# Editing a minibinder against an ATP-cone protein from Lahexavirus

The target is an ATP-cone domain-containing protein from Lahexavirus, and the sequence used here may be just one domain of it. The site is a largely helical surface toward its C-terminus, which a 65-residue minibinder meets mainly with its second and third helices.

Target sequence: MVEVVNKGFQEPFDINRIIESVQTAMENAGYQDLQDALQIALEVQSKVLDKDVVSTEVLLDLVMERLMDLGNVYILKSYLLKSLGVPG

Starting binder: MKKKTKKEKIFDALVEDAKKFLEKQGYSDDDISSFIRILAYLYFKIKNEKLLERLIEFLKKTPKQ

Predicted starting complex, target first:
């Protein structure tokens, strides 16, 4: 099972955290289509399943790339504000 | 007296160009401020210039929704 390094701690990769984060960003941007959030999370999972350990920075990069492919600026903005911990 | 570092001057130049583009596209001041804060966080705290450049490029290439 792939492990995620977060602030020096390793924890199991949890696809549901990605789904929830992307879905929240979609809801904030006016979308509630869970299928798109699930598809993005599955694509990210496919990129990391063969690895022993990944960083949260790698996960961020993978999710950002998928959201850029969607081409919705507001979803990406909402996701980054939350994921990076940027105030406002 | 505060002097800007070389890194801060580079960031200011990147942000100004992106800000002008977002204003031309009609984004609100609040949206532009949010993007600038994200860019600053990526540049100064995360220190991921590659990701910052990809985000700026995306914003410039993607029409406002």
């Amino acid at each position: 099972m792939v492990e995620v390094v977060n602030k020096g701690f390793q924890e199991p990769f949890d696809i549901n955290r990605i789904i929830e984060s992307v879905q929240t960003a979609m809801e904030n941007a006016g979308y509630q289509d869970l299928q798109d959030a699930l598809q993005i999370a599955l694509e990210v999972q496919s990129k990391v399943l063969d690895k022993d350990v990944v960083s949260t920075e790698v996960l961020l990069d993978l999710v950002m790339e998928r959201l850029m492919d969607l081409g919705n600026v507001y979803i990406l903005k909402s996701y980054l504000l939350k994921s990076l911990g940027v105030p406002g | 007296m505060k002097k800007k570092t070389k890194k801060e001057k580079i960031f200011d130049a990147l942000v100004e160009d992106a800000k002008k583009f977002l204003e031309k596209q009609g984004y609100s001041d609040d949206d532009i401020s949010s993007f600038i804060r994200i860019l600053a966080y990526l540049y100064f705290k995360i220190k991921n210039e590659k990701l910052l450049e990809r985000l700026i490029e995306f914003l410039k290439k993607t029409p406002k929704q």

All structures and binding verdicts here come from computation, not experiment. Each trial edits the binder and is compared with the baseline, the best design so far.

## Trial 1: S34D

Binder Ser34, in helix 2, rests against target Lys77. With aspartate there, the design is superior by the score and becomes the baseline. Asp34 forms a salt bridge with Lys77 and touches Leu81, while binder Leu59 gains contact with target Val73. A second carboxylate, alongside the binder's Asp31, probably suits the positive lysine.

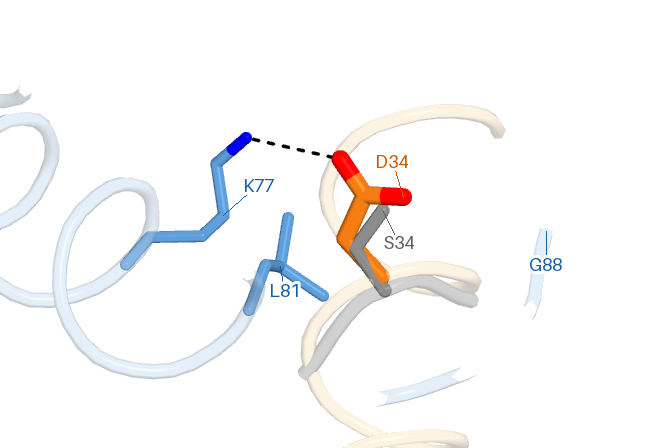
S34D near target Lys77 and Leu81, with the old side chain gray, the new one orange and target residues blue. In every panel, a dashed line is a polar contact in that particular model; some don't hold up in repeat predictions, and the text doesn't count them.

## Trial 2: D34Q+F58Y

Binder Asp34 pairs with target Lys77, while Phe58, in helix 3, lies against target Met68, Gly71, Val73 and Leu76. The variant is expected to be a weaker binder and is dropped. Gln34 trades the salt bridge for a hydrogen bond, and Tyr58 loses Gly71. Either the missing charge or the added hydroxyl could be responsible.

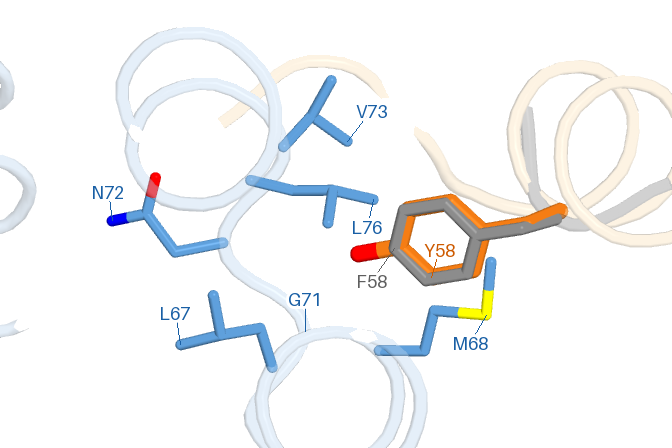
F58Y among target Met68, Gly71, Val73 and Leu76.

## Trial 3: F35R

Binder Phe35, in helix 2, contacts target Val73 and Lys77. Arginine here is computed to be strongly unfavorable. The pose shifts and Arg35 keeps only Val73. Binder Tyr27 leaves target Val73 and Tyr74, and Asp31 loses its salt bridge. A positive charge plausibly sits badly near Lys77, where the ring offered nonpolar packing.

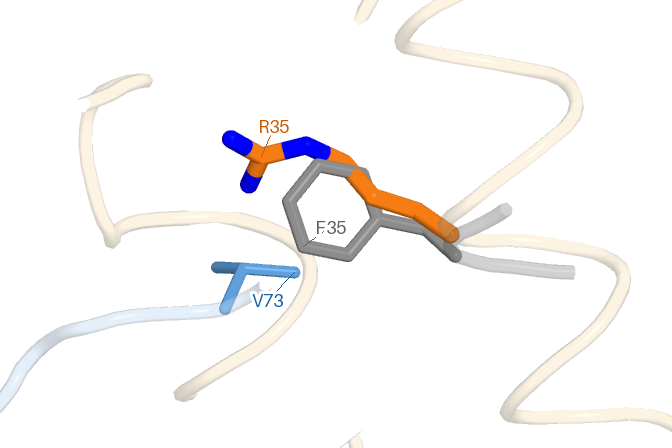
F35R beside target Val73, with the old binder laid onto the new pose.

## Trial 4: R37Y+F58Y

Binder Arg37, in helix 2, hydrogen-bonds to the backbone of target Pro87 and touches Gly88; Phe58 covers the patch around target Val73. The pair is inferior by the score. Tyr37 leans on Val86 without that hydrogen bond, binder Tyr41 loses Val86 and Pro87, and Tyr58 again misses Gly71. The recurring loss casts suspicion on Tyr58 without isolating it.

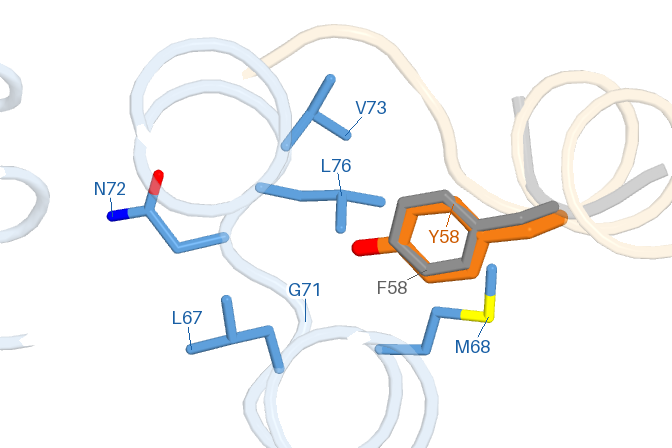
F58Y with target Met68, Gly71, Val73 and Leu76.

## Trial 5: N48D

Binder Asn48, in the loop between helices 2 and 3, has no steady target contact. Aspartate is computed to be about neutral, so the baseline stays. Asp48 also finds no lasting partner, which may be why its charge matters little.

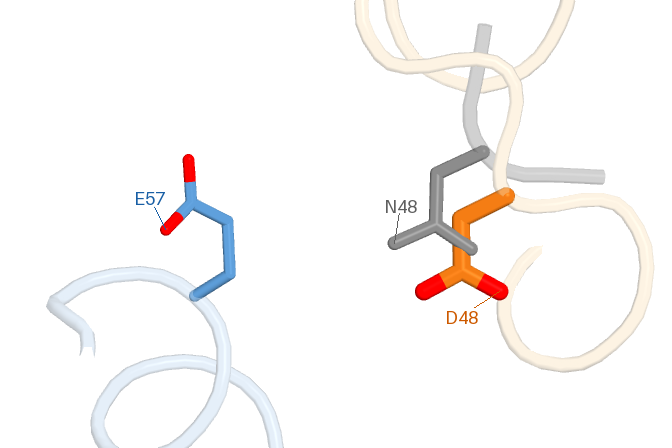
N48D near target Glu57.

## Trial 6: D31N+D34N

Binder Asp31 and Asp34 both form salt bridges with target Lys77. The double amide is expected to be a much weaker binder. Asn31 retains a hydrogen bond to Lys77, while Asn34 touches only Leu81. Because asparagine is nearly the same shape as aspartate, lost charge is the likely cause, though each position's share is unknown.

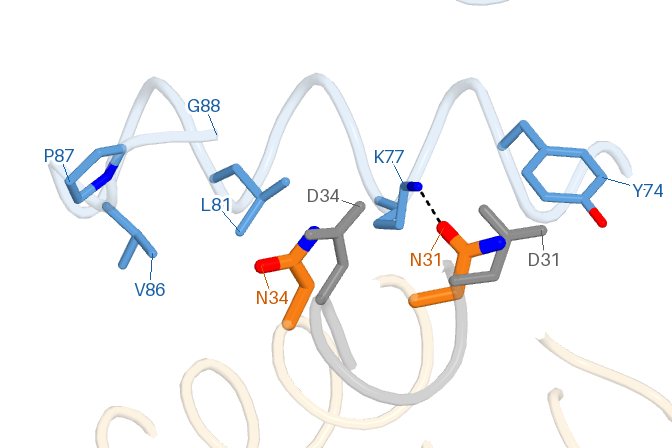
D31N and D34N around target Lys77 and Leu81.

## Trial 7: K64R

Binder Lys64, in the C-terminal tail, only grazes target Tyr74. Arginine leaves the score essentially unchanged and is not kept. It brushes Tyr74 just as lightly, as one might expect of a conservative swap at the rim.

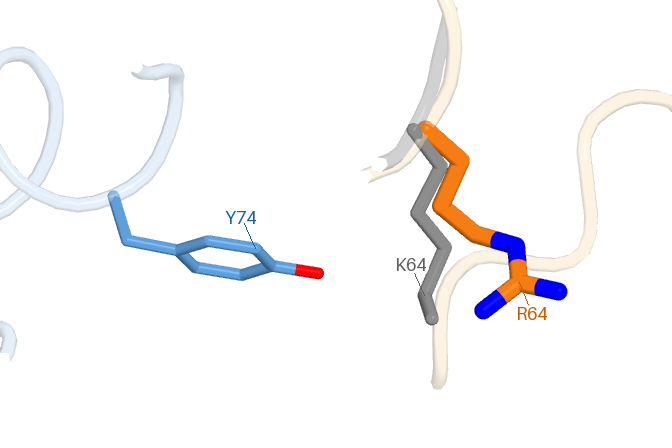
K64R beside target Tyr74.

## Trial 8: F58M+K64E

Binder Phe58 spans target Met68, Gly71, Val73 and Leu76, whereas Lys64 is at the edge of Tyr74. This combination is far inferior by the score. No reliable pose emerges, so new contacts cannot be read. Losing the well-packed ring seems the likelier cause, but the charge reversal may contribute.

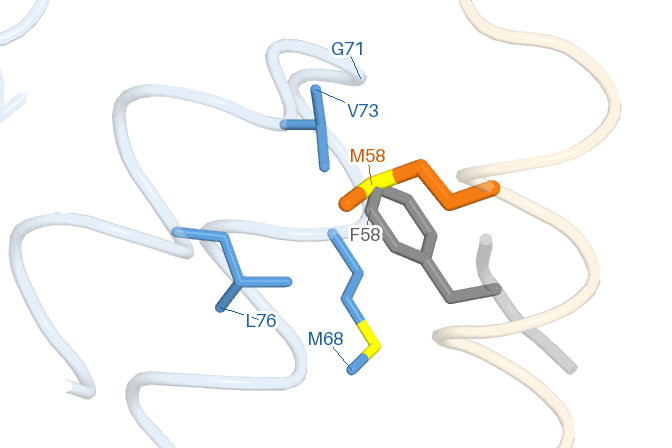
F58M with target Met68, Gly71, Val73 and Leu76.

## Trial 9: R37K+F58L

Binder Arg37 holds the backbone of target Pro87, and Phe58 sits on the nonpolar patch by Val73. Together the edits are computed to be strongly unfavorable. The binder shifts: Lys37 meets Leu81, and Leu58 keeps Met68 and Gly71 but loses Val73 and Leu76. Leucine may be too small to span the patch, although the accompanying edit clouds that reading.

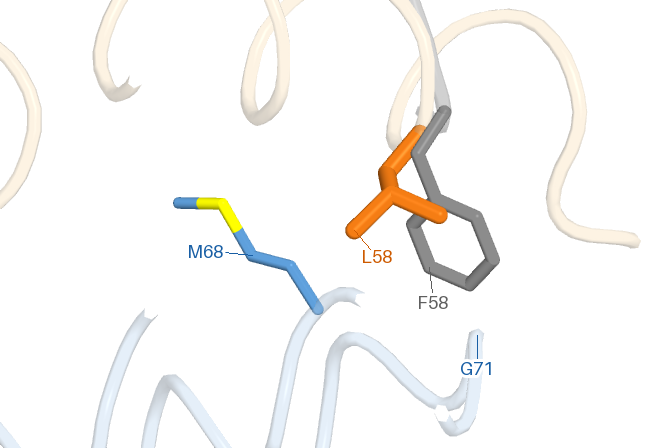
F58L by target Met68 and Gly71, with the old binder laid onto the new pose.

## Trial 10: L55V

Binder Leu55, in helix 3, contacts target Leu80. With valine, predicted binding is about the same, and the baseline stands. Val55 only skims Met64, Met68 and Leu80, while binder Thr62 picks up target Gly71. The position seems to tolerate a smaller hydrophobic residue.

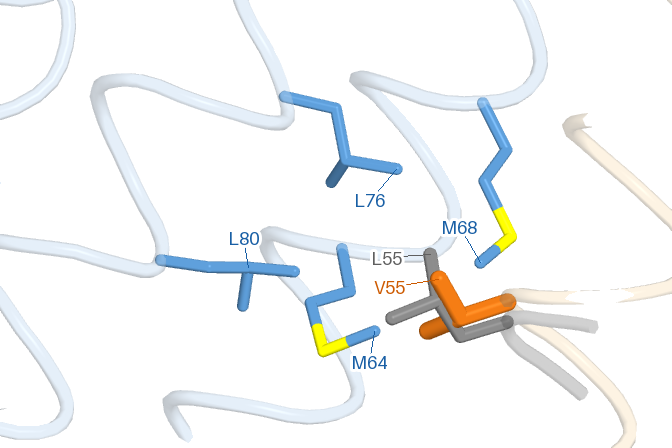
L55V facing target Met64, Met68, Leu76 and Leu80.

## Trial 11: F58D+T62I

Binder Phe58 and Thr62, the latter just past helix 3, both touch target Val73, with the ring also covering Met68, Gly71 and Leu76. The variant is expected to be a far weaker binder. Its placement on the target is uncertain. Burying a carboxylate against nonpolar residues should be costly, but the effect of Ile62 cannot be separated out.

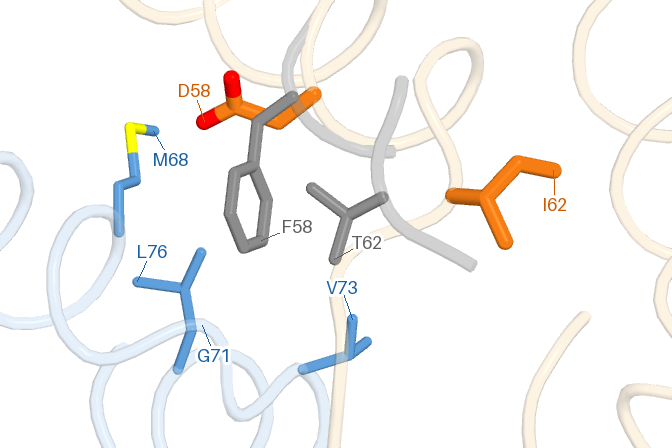
F58D and T62I near target Met68, Gly71, Val73 and Leu76, with the variant laid onto the earlier design's pose.

## Trial 12: Y27W+F35Y

Binder Tyr27, in the loop before helix 2, contacts target Val73 and Tyr74; Phe35 contacts Val73 and Lys77. The larger aromatics are inferior by the score. Trp27 loses Tyr74, and Tyr35 gains backbone hydrogen bonds to Val73 and Lys77 but stops packing against Val73, as does binder Leu59. The new polar contacts apparently fail to repay the lost packing.

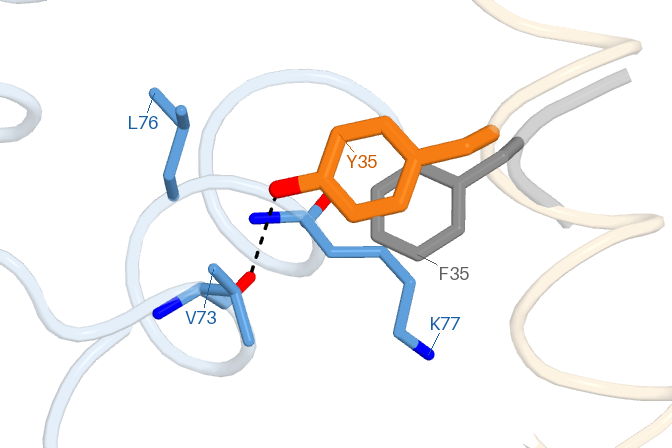
F35Y beside target Val73, Leu76 and Lys77.

## Trial 13: N48K+L59M

Binder Asn48 has no regular partner, and Leu59, in helix 3, touches target Val73. These edits are computed to be unfavorable. Lys48 gains a salt bridge with target Glu57, but Met59 makes no steady contact. Perhaps an ion pair at the edge is worth less than the packing on Val73.

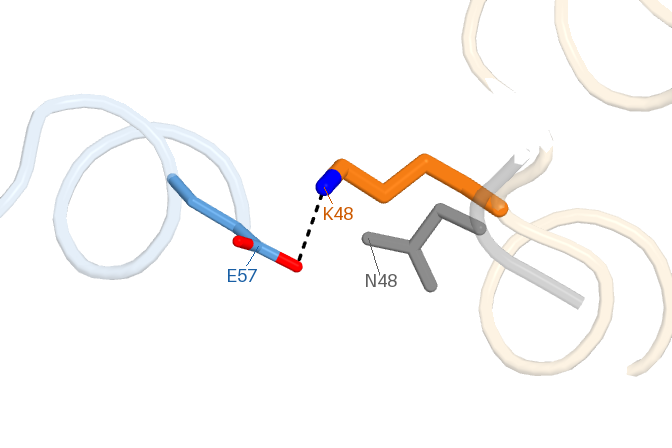
N48K beside target Glu57.

## Trial 14: D30K+L51M

Binder Asp30, in helix 2, makes no lasting contact, while Leu51, in helix 3, lies against target Leu60, Asp61 and Met64. The result is expected to be a stronger binder, and both edits enter the baseline. Met51 keeps those partners and adds Glu57, and binder Leu55 gains target Met68. Methionine's longer, flexible chain is a plausible explanation, though Lys30, still without a partner, could act through overall charge.

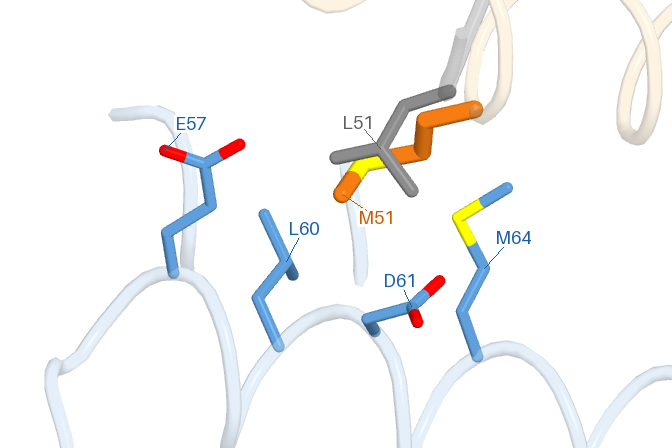
L51M against target Glu57, Leu60, Asp61 and Met64.

## Trial 15: R54F

Binder Arg54, in helix 3, forms salt bridges with target Asp61 and Glu65. Phenylalanine is inferior by the score. It gives up both and makes only glancing contact with Met68, suggesting that this acidic patch prefers a positive partner.

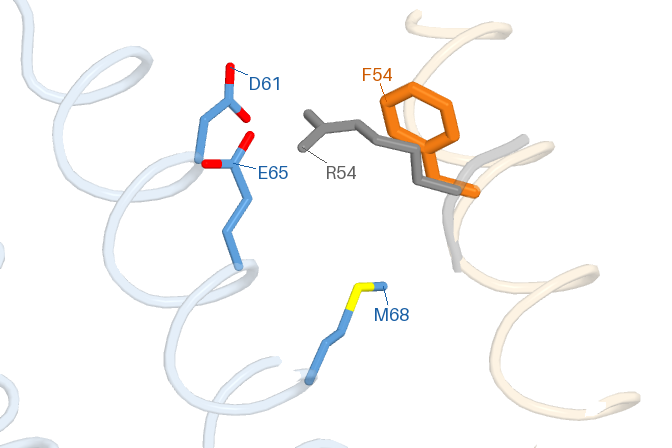
R54F near target Asp61, Glu65 and Met68.

## Trial 16: F58Y+K64L

Binder Phe58 contacts target Met68, Gly71, Val73 and Leu76, and Lys64 brushes Tyr74. The variant is expected to be a weaker binder. Leu64 settles against Tyr74, but Tyr58 once more loses Gly71. The same outcome with different companion edits suggests that the hydroxyl fits poorly here.

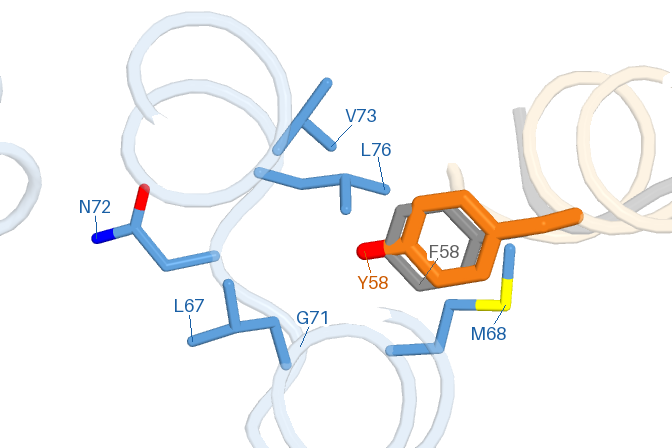
F58Y beside target Met68, Gly71, Val73 and Leu76.

## Trial 17: R37K+R54K

Binder Arg37 now touches target Val86 as well as bonding to the Pro87 backbone, and Arg54 pairs with Asp61 and Glu65. The two lysines are computed to be favorable and are carried forward. Lys54 preserves the salt bridges and adds packing on Met68. Lys37 keeps only Val86, while binder Lys45 gains a hydrogen bond to the backbone of target Leu84. Keeping the charge while adding packing may explain the gain, but neither edit is tested alone.

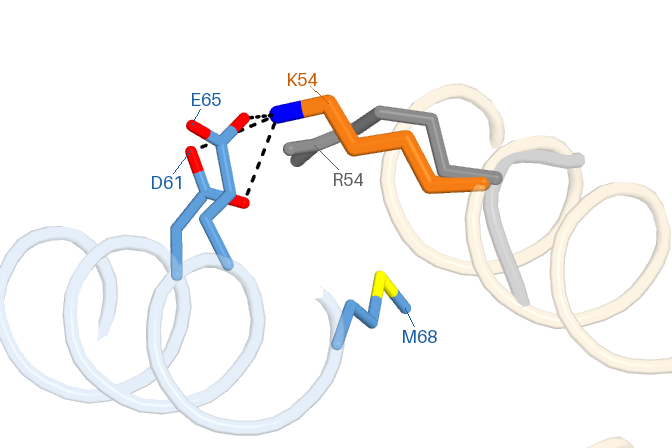
R54K with target Asp61, Glu65 and Met68.

## What this target wants from a binder

The best design carries D30K+S34D+R37K+L51M+R54K. It is far superior to the start by the score, with a confidently predicted interface.

Final binder: MKKKTKKEKIFDALVEDAKKFLEKQGYSDKDISDFIKILAYLYFKIKNEKMLEKLIEFLKKTPKQ

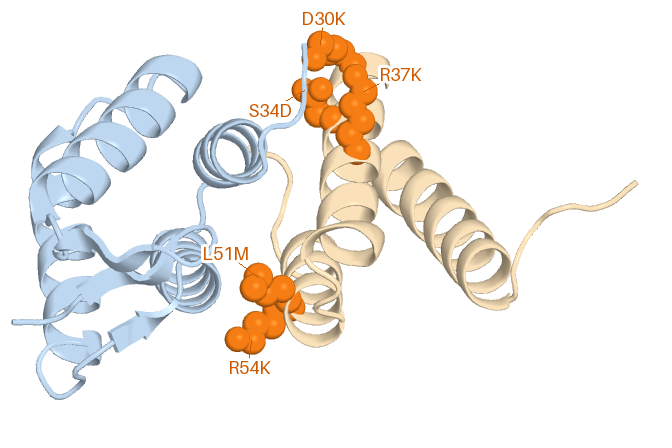
The final complex, with the target pale blue, the binder pale orange and side chains that differ from the start as orange spheres.

The predictions favor a nonpolar core flanked by matched charges. Binder Phe58 covers target Met68, Gly71, Val73 and Leu76, with Tyr27, Phe35 and Leu59 also gathered around Val73. Every variant replacing Phe58 fares worse, although each carries a second edit. Binder Ile38, Tyr41 and Leu42, never edited, cover the target's hydrophobic stretch from Leu80 to Val86, and Met51 suits the surface around Leu60 and Met64.

For charge, the predictions favor aspartates at binder positions 31 and 34, facing target Lys77, and a positive residue at 54, facing Asp61 and Glu65. Modest swaps at 48, 55 and 64 make little difference. They argue against neutralizing those salt bridges, putting arginine at 35, or giving up packing around target Val73 in exchange for new polar contacts.